# Designing a nanobody against a Pseudomonas DUF1127 protein

How does a binder grip a helical surface where oily and charged side chains lie close together? The DUF1127 domain-containing protein from Pseudomonas poses this problem with a site that mixes phenylalanines, aspartates and an arginine. Covering hydrophobic groups is generally favorable, but covering a charge strips away water, a cost that new interactions must repay.

The target sequence: MNRTTAHQLLLLLRRIRYSDPDRAFAQFMRFTGYVDALQDTGAYEAETLRRLDQLGLNAFAQRRGRNLVGE

The starting nanobody (VHH): QVQLVESGGGLVQPGGSLRLSCAASGFTIDRSSLAWFRQAPGKEREGVSWLFGALGIATYVDSVKDRFTISRHNANNTVYLQMNMLKPEDTAIYYCAAGRNSNFSRDESSFQYWGQGTQVTVSS

Backbone model:
């Protein structure tokens, strides 16, 4: 994975964690779209794509847990 | 080769239950959006239930809510539709469909892979 791709993934993950609560799902959808585009390149193994998806799921779940607790 | 194969349809009395299975091959369902559609005689095919992406958001049309449950079992790569309290208006051919992990649309056009269907008939 090149440095530009890794940097974009990091930025997208931060957007899931730190955007406004009403925008968090849209940022998660953007992340999943980016990972699907990486899949389309044929350059990534299925395990790598699963790990990337898990990072997005973890970021979204951690945000949801904080939001629920803060109510 | 991507393939979806439905099973578990049949004839059942009103109020009865059926569990439909959809065995997937050629891809893994843990990173897929999954759906069940149905087509009754003389009607257009309609969506019934969806399980969106690895996140696993389950949604239903109002007419089957609280009666149908979509689920998946990643280890055997199979998606299920548990149908309870069946009514004659549930009579249809039921189709399993699969799409991309990033798909969160209910639209039929958002699903790339389709099974051949399994008949469900609810009649006394």
């Amino acid at each position: 994975m090149n440095r530009t791709t890794a940097h974009q993934l990091l930025l997208l993950l931060r957007r899931i964690r730190y955007s406004d609560p009403d925008r968090a799902f849209a940022q998660f959808m953007r992340f999943t779209g980016y990972v699907d585009a990486l899949q389309d390149t044929g350059a990534y193994e299925a395990e790598t794509l699963r790990r990337l998806d898990q990072l997005g799921l973890n970021a979204f779940a951690q945000r949801r847990g904080r939001n629920l607790v803060g109510e | 080769q991507v393939q979806l194969v439905e099973s578990g349809g049949g004839l059942v009395q009103p109020g009865g239950s059926l569990r439909l299975s959809c065995a997937a091959s050629g891809f893994t369902i843990d990173r897929s959006s999954l759906a069940w559609f149905r087509q009754a005689p003389g009607k257009e095919r309609e969506g019934v239930s969806w399980l969106f992406g690895a996140l696993g958001i389950a949604t239903y049309v109002d007419s089957v809510k609280d009666r149908f449950t979509i689920s998946r079992h990643n280890a055997n790569n199979t998606v299920y539709l548990q149908m309870n309290m069946l009514k004659p208006e549930d009579t249809a051919i039921y189709y399993c469909a699969a799409g991309r992990n990033s798909n969160f649309s209910r639209d039929e056009s958002s699903f790339q892979y389709w099974g051949q269907g399994t008949q469900v008939t609810v009649s006394s």

All structures here, and all judgments of whether binding rises, falls or holds, are computed rather than measured. Residues are numbered sequentially along each chain, without an antibody numbering scheme.

Initially, the binder's CDR1 loop presents D30 and R31 to charged target residues, while CDR2 lays L55 and I57 on a hydrophobic patch. CDR3 reaches the aspartates with R100, N101 and S102, and the patch with F104. Each trial alters the best binder so far, called the baseline, and only improvements are carried forward.

## 1. Positions 31 and 57

The substitutions are R to K at position 31 and I to T at position 57. Binder R31 forms salt bridges with target D36 and D53, hydrogen-bonds to Q39 and lies against L49 and R50. Binder I57 touches target F25.

This variant is predicted to bind far more loosely, and no reliable bound arrangement emerges. Lysine may lack the broad hydrogen-bonding reach of arginine, and threonine is less hydrophobic than isoleucine, but the effects cannot be separated.

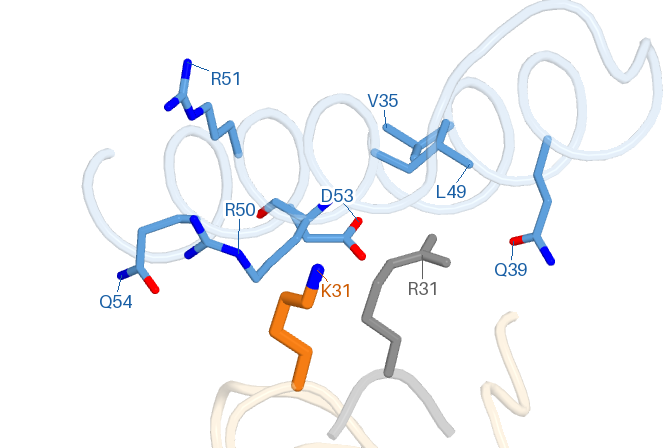
R to K at position 31 is shown near target Q39, L49 and D53, with the old side chain gray, the new one orange and target residues blue. In every panel, a dashed line is a polar contact in that particular model; the text goes by what most predictions agree on, which may be fewer bonds.

## 2. Positions 55 and 100

This trial pairs L to I at position 55 with R to E at position 100. Binder L55 rests on target F28, L57 and F60, while binder R100 forms salt bridges with target D36 and D40.

Together they severely impair predicted binding, leaving the binder's placement uncertain. A negative glutamate facing aspartates is the likelier cause.

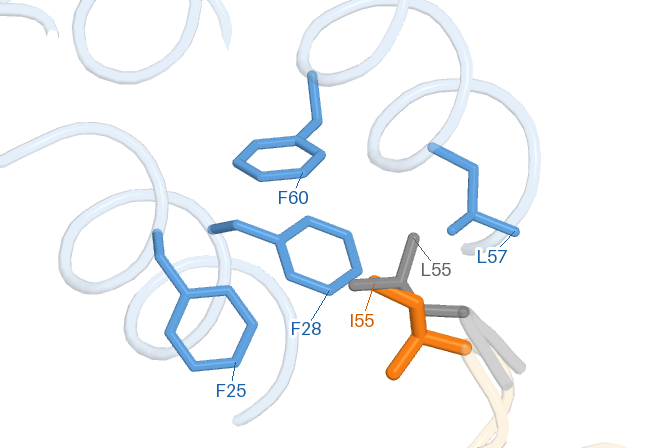
L to I at position 55 is shown with target F25, F28, L57 and F60.

## 3. Position 30

The substitution is D to W at position 30, where the CDR1 aspartate forms a salt bridge with target R50.

Of the two designs, the better predicted binder is the baseline. Tryptophan lies against target R50 and D53, while binder R31 loses contact with that arginine. The added surface apparently does not repay the lost charge pair.

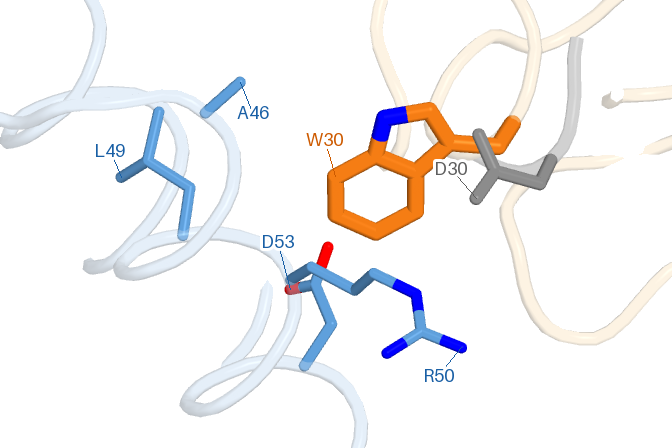
D to W at position 30 is shown near target R50 and D53.

## 4. Position 54

Next comes A to I at position 54, a CDR2 residue that only grazes target L57.

The variant is expected to bind about as well as the baseline, so alanine stays. Isoleucine does settle against target D53 and L57, but any hydrophobic gain may be offset by shielding the aspartate from water.

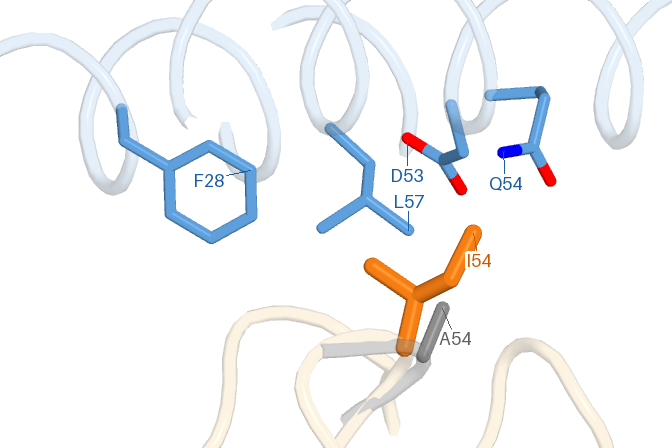
A to I at position 54 is shown with target F28, D53 and L57.

## 5. Positions 31 and 55

Here R to W at position 31 accompanies L to Y at position 55. The arginine bridges target D36 and D53, and the leucine sits among target F28, L57 and F60.

Introducing these rings greatly weakens modelled binding, with no dependable pose to inspect. Tryptophan cannot replace the salt bridges, and either ring may crowd its surroundings.

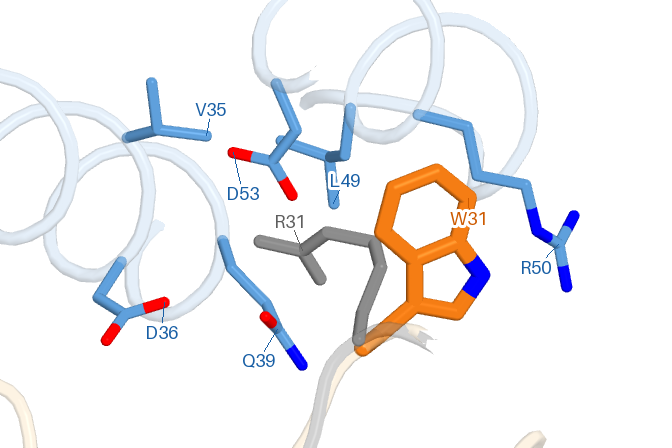
R to W at position 31 is overlaid on the earlier pose, near target D36, Q39 and D53.

## 6. Positions 28 and 31

Both substitutions lie in CDR1: T to S at position 28 and R to S at position 31. The threonine just brushes target R50, whereas the arginine engages target D36, Q39 and D53.

The baseline is by far the better predicted binder, and the variant cannot be placed with confidence. Suspicion falls mainly on position 31, since serine has neither the length nor the charge of arginine.

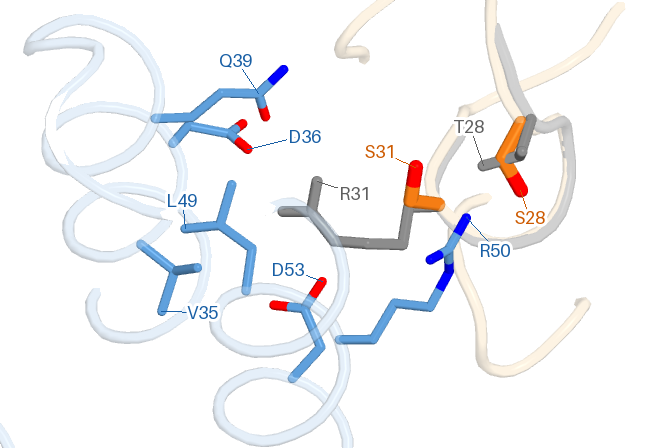
T to S at position 28 and R to S at position 31 are overlaid on the earlier pose, near target D36, R50 and D53.

## 7. Position 55

Now L to I at position 55 is tried alone, at the CDR2 contact with target F28, L57 and F60.

This variant is predicted to bind more tightly and becomes the baseline. Isoleucine touches the same residues, so the contacts do not explain the gain, though its branching may fit better. The result also points to the glutamate as the problem in trial 2.

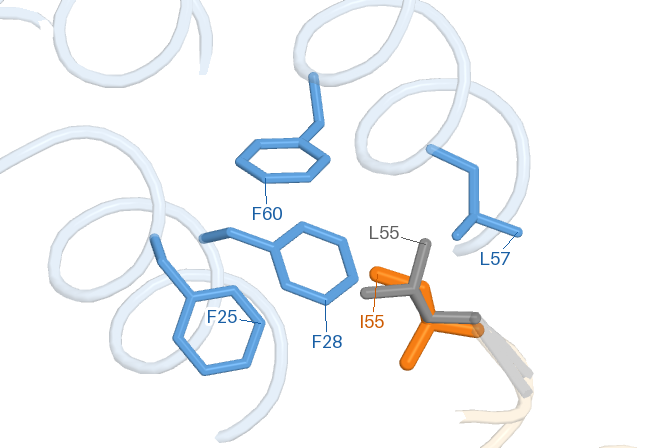
L to I at position 55 is shown among target F25, F28, L57 and F60.

## 8. Position 100

The substitution is R to S at position 100 in CDR3. The arginine pairs with target D36 and D40 and hydrogen-bonds to the backbone of D36.

On its own, this change sharply reduces predicted binding and yields no trustworthy pose. These aspartates probably need a long, positive partner, which serine cannot provide.

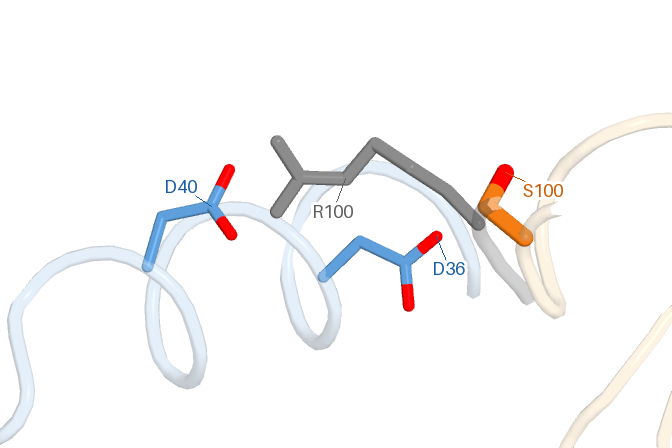
R to S at position 100 is shown beside target D36 and D40.

## 9. Positions 55 and 101

This trial combines I to L at position 55 with N to K at position 101. Binder I55 contacts target F28, L57 and F60, and binder N101 hydrogen-bonds to target D53.

Of the two designs, the variant is the better predicted binder, and both substitutions enter the baseline. Binder K101 forms a salt bridge with target D53, lies along T32 and uses its own backbone to hydrogen-bond to D36. The restored leucine touches target F25, F28 and F60. Elsewhere, binder R31 trades packing against target R50 for V35 and Q39, binder A54 gains target F28, and binder I57 leaves target F25.

Since position 55 has simply reverted, lysine is the only difference from the starting design. It likely helps by turning a neutral hydrogen bond into a charge pair while its carbon chain adds packing.

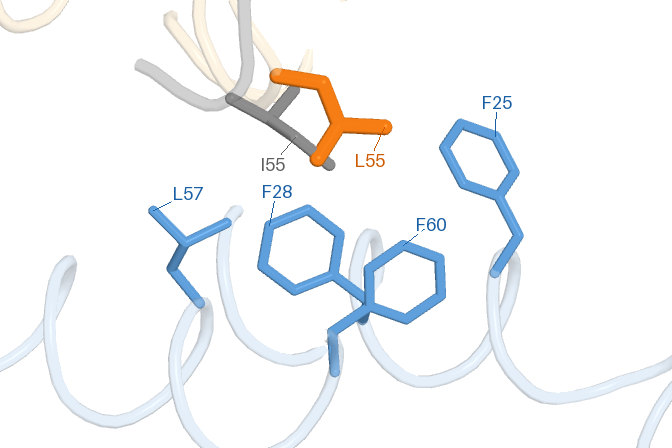
I to L at position 55 is shown with target F25, F28, L57 and F60.

## 10. Position 102

The substitution is S to Y at position 102. This CDR3 serine sits against target T32 and hydrogen-bonds to D36 through both side chain and backbone.

With tyrosine, the binder is expected to hold far more loosely, and its pose is unresolved. A hydroxyl remains, but the ring probably carries it too far out and crowds the target helix.

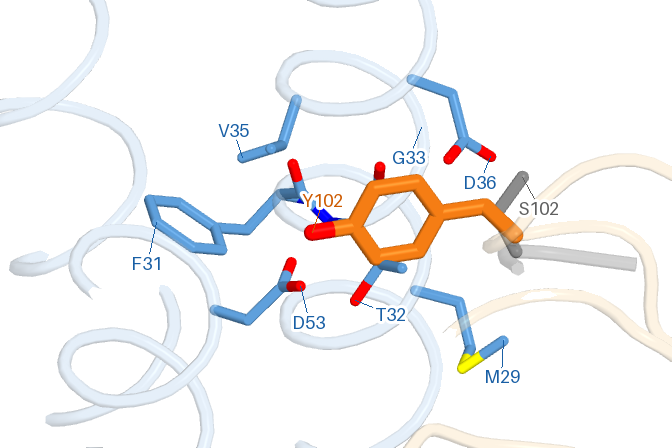
S to Y at position 102 is overlaid on the earlier pose, near target T32, G33 and D36.

## 11. Positions 28 and 54

Here T to D at position 28 joins A to I at position 54. Binder T28 scarcely reaches target R50, while binder A54 now rests on target F28 and M29.

The pair greatly impairs computed binding. Binder D28 gains a salt bridge to target R50, but binder D30 loses its own. Isoleucine meets target F28 and T32, while binder K101 loses target T32 and binder R31 loses target V35. The new contacts seem to displace existing ones, though neither substitution can be blamed alone.

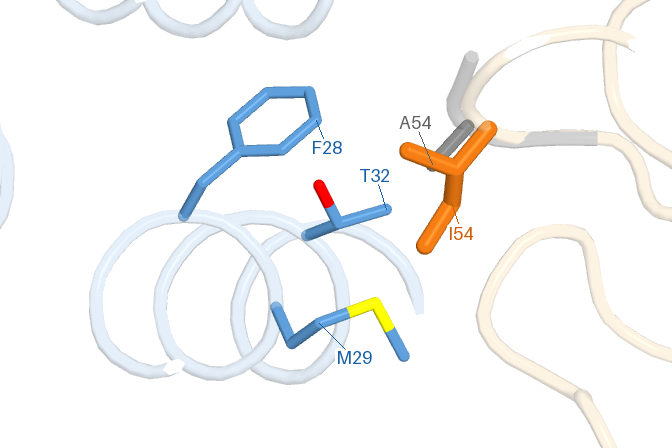
A to I at position 54 is shown with target F28, M29 and T32.

## 12. Position 30

The substitution is D to N at position 30, the binder's salt-bridge partner for target R50.

The prediction favors the baseline by a wide margin. Asparagine makes only glancing contact with R50, and binder K101 loses its backbone hydrogen bond to target D36. Because asparagine nearly matches aspartate in shape, charge is probably what matters.

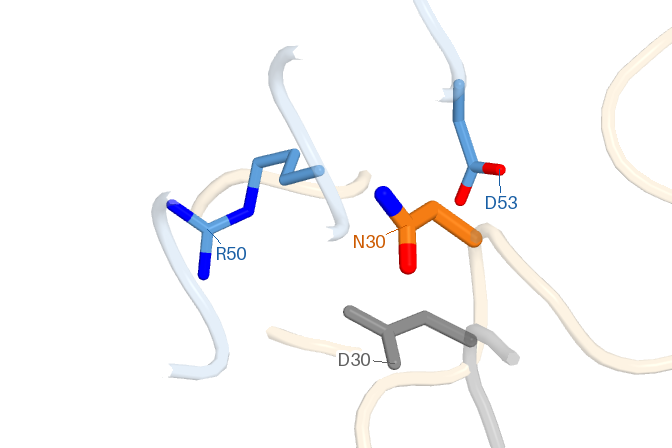
D to N at position 30 is shown near target R50 and D53.

## 13. Positions 31 and 100

This trial makes R to Y at position 31 and R to F at position 100. In this baseline, binder R31 pairs with target D36 and D53, and binder R100 with target D40.

The variant is modelled as binding much more weakly, with no convincing placement. Neutral rings presumably leave the acidic surface short of compensating charge.

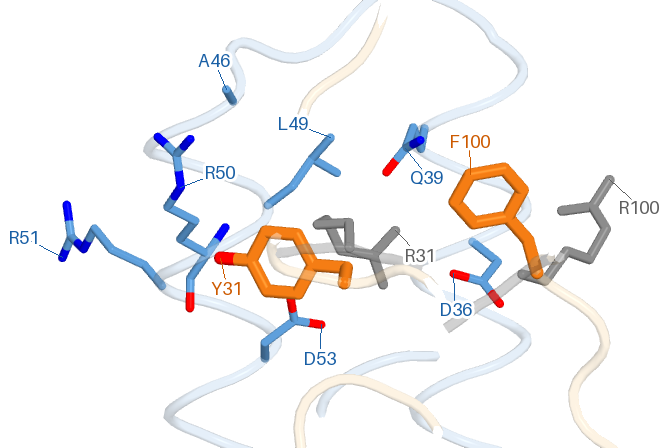
R to Y at position 31 and R to F at position 100 are overlaid on the earlier pose, near target D36, Q39 and D53.

## 14. Positions 54 and 55

CDR2 receives A to Y at position 54 and L to W at position 55. The alanine touches target F28 and M29, and the leucine target F25, F28 and F60.

These substitutions cause a large drop in predicted binding. Tryptophan keeps the leucine's partners, and tyrosine reaches target F28 and D53. However, binder K101 loses its salt bridge to D53, and binder R31 its packing against target Q39. The combined bulk may disturb the neighboring polar network.

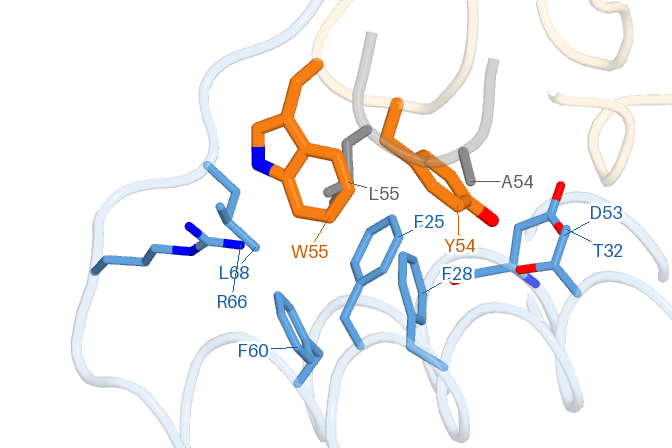
A to Y at position 54 and L to W at position 55 are shown with target F25, F28, D53 and F60.

## 15. Positions 30 and 107

The substitutions are D to S at position 30 and D to S at position 107. The former aspartate pairs with target R50, while the latter, in CDR3, has no consistent target contact.

The baseline is much the stronger predicted binder. Binder S30 hardly reaches R50, and S107 stays unengaged. Binder K101 also loses its salt bridge to target D53 and its backbone bond to D36. Position 30 is the likelier cause, although position 107 could influence loop shape.

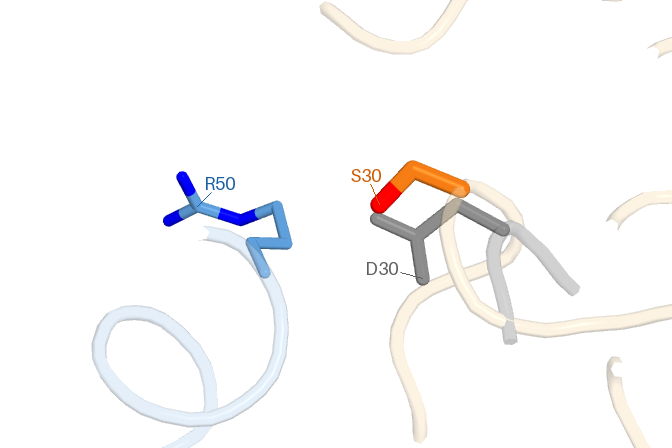
D to S at position 30 is shown beside target R50.

## 16. Positions 100 and 101

CDR3 receives R to K at position 100 and K to N at position 101. Binder R100 pairs with target D40, and binder K101 engages target T32, D36 and D53.

This variant is predicted to bind far less tightly. Binder K100 keeps the salt bridge to D40 and touches D36, but N101 offers only a hydrogen bond to D53. The packing that binder R31 and A54 gained in trial 9 recedes, while binder I57 regains target F25. Losing K101 plausibly explains much of the drop, leaving lysine's effect at position 100 unsettled.

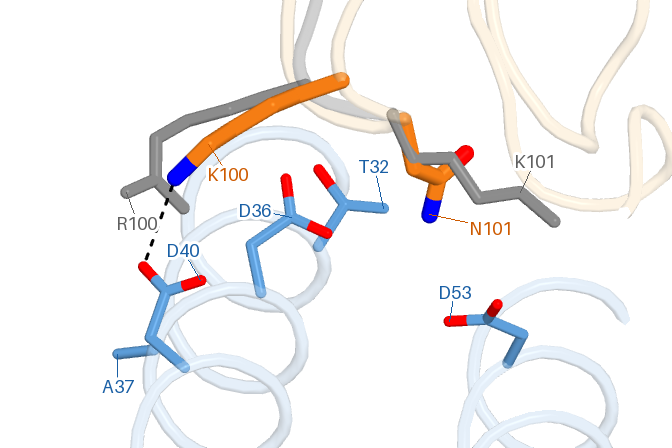
R to K at position 100 and K to N at position 101 are shown with target T32, D36, D40 and D53.

## 17. Position 30

Now D to S at position 30 is tried alone, replacing the aspartate that pairs with target R50.

This substitution strongly impairs predicted binding, and no reliable complex emerges. It suffices without any change at position 107, supporting the inference that R50 needs a negative partner.

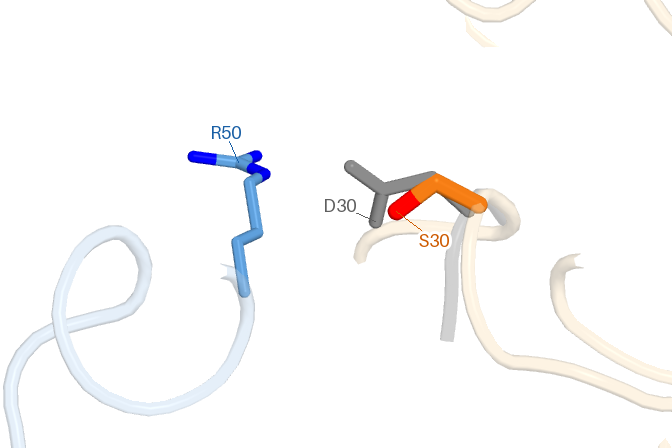
D to S at position 30 is overlaid on the earlier pose, beside target R50.

## 18. Positions 54 and 102

This trial combines A to I at position 54 with S to R at position 102. The alanine contacts target F28 and M29, and the serine target T32 and D36.

Of the two designs, the baseline is expected to bind far better, and the variant has no well-defined pose. Despite its attractive charge, arginine may be too large for the serine's space, as tyrosine seems to be. Isoleucine may also contribute.

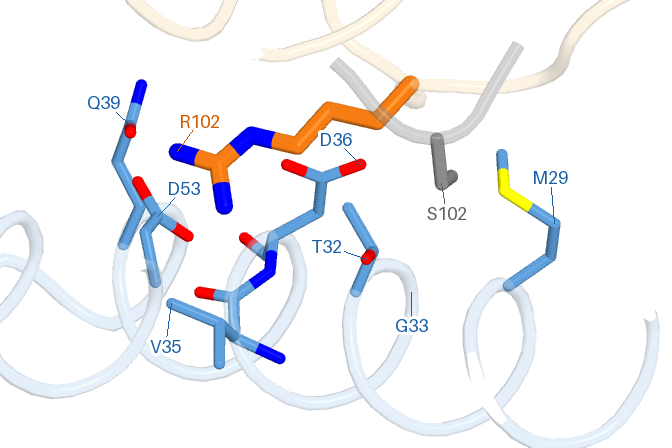
S to R at position 102 is overlaid on the earlier pose, near target T32, G33 and D36.

## The resulting design

The best design comes from trial 9: QVQLVESGGGLVQPGGSLRLSCAASGFTIDRSSLAWFRQAPGKEREGVSWLFGALGIATYVDSVKDRFTISRHNANNTVYLQMNMLKPEDTAIYYCAAGRKSNFSRDESSFQYWGQGTQVTVSS

It is predicted to bind far better than the starting nanobody, with a confidently modelled interface. Its only net substitution is N to K at position 101.

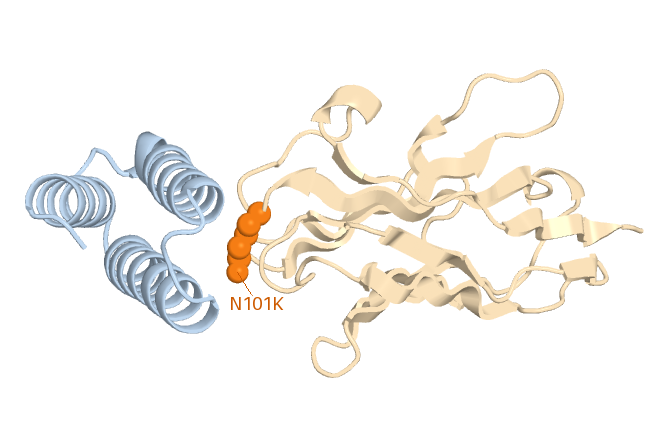
The whole complex is shown with the target pale blue, the binder pale orange and the side chain from N to K at position 101 as orange spheres.

## What this target wants from a binder

The predictions favor precisely placed, complementary charges. Long, positive binder side chains meet the target's aspartates: R31 pairs with D36 and D53, R100 with D40, and K101 with D53. Binder D30 supplies the negative partner for target R50, and every neutral replacement tried weakens predicted binding. Position 102 appears to need a small hydrogen-bonding residue such as serine beside target T32 and D36.

On the hydrophobic patch, the predictions favor modest aliphatic side chains at binder positions 54 and 55, alongside F104, which contacts target F25 and M29 but is never varied. Isoleucine at position 55 helps in the starting background and remains untested with K101.

The changes to avoid are removing those charges, enlarging position 102, and filling positions 54 and 55 together with large rings. Extra contact is unlikely to improve predicted binding when it costs an existing salt bridge.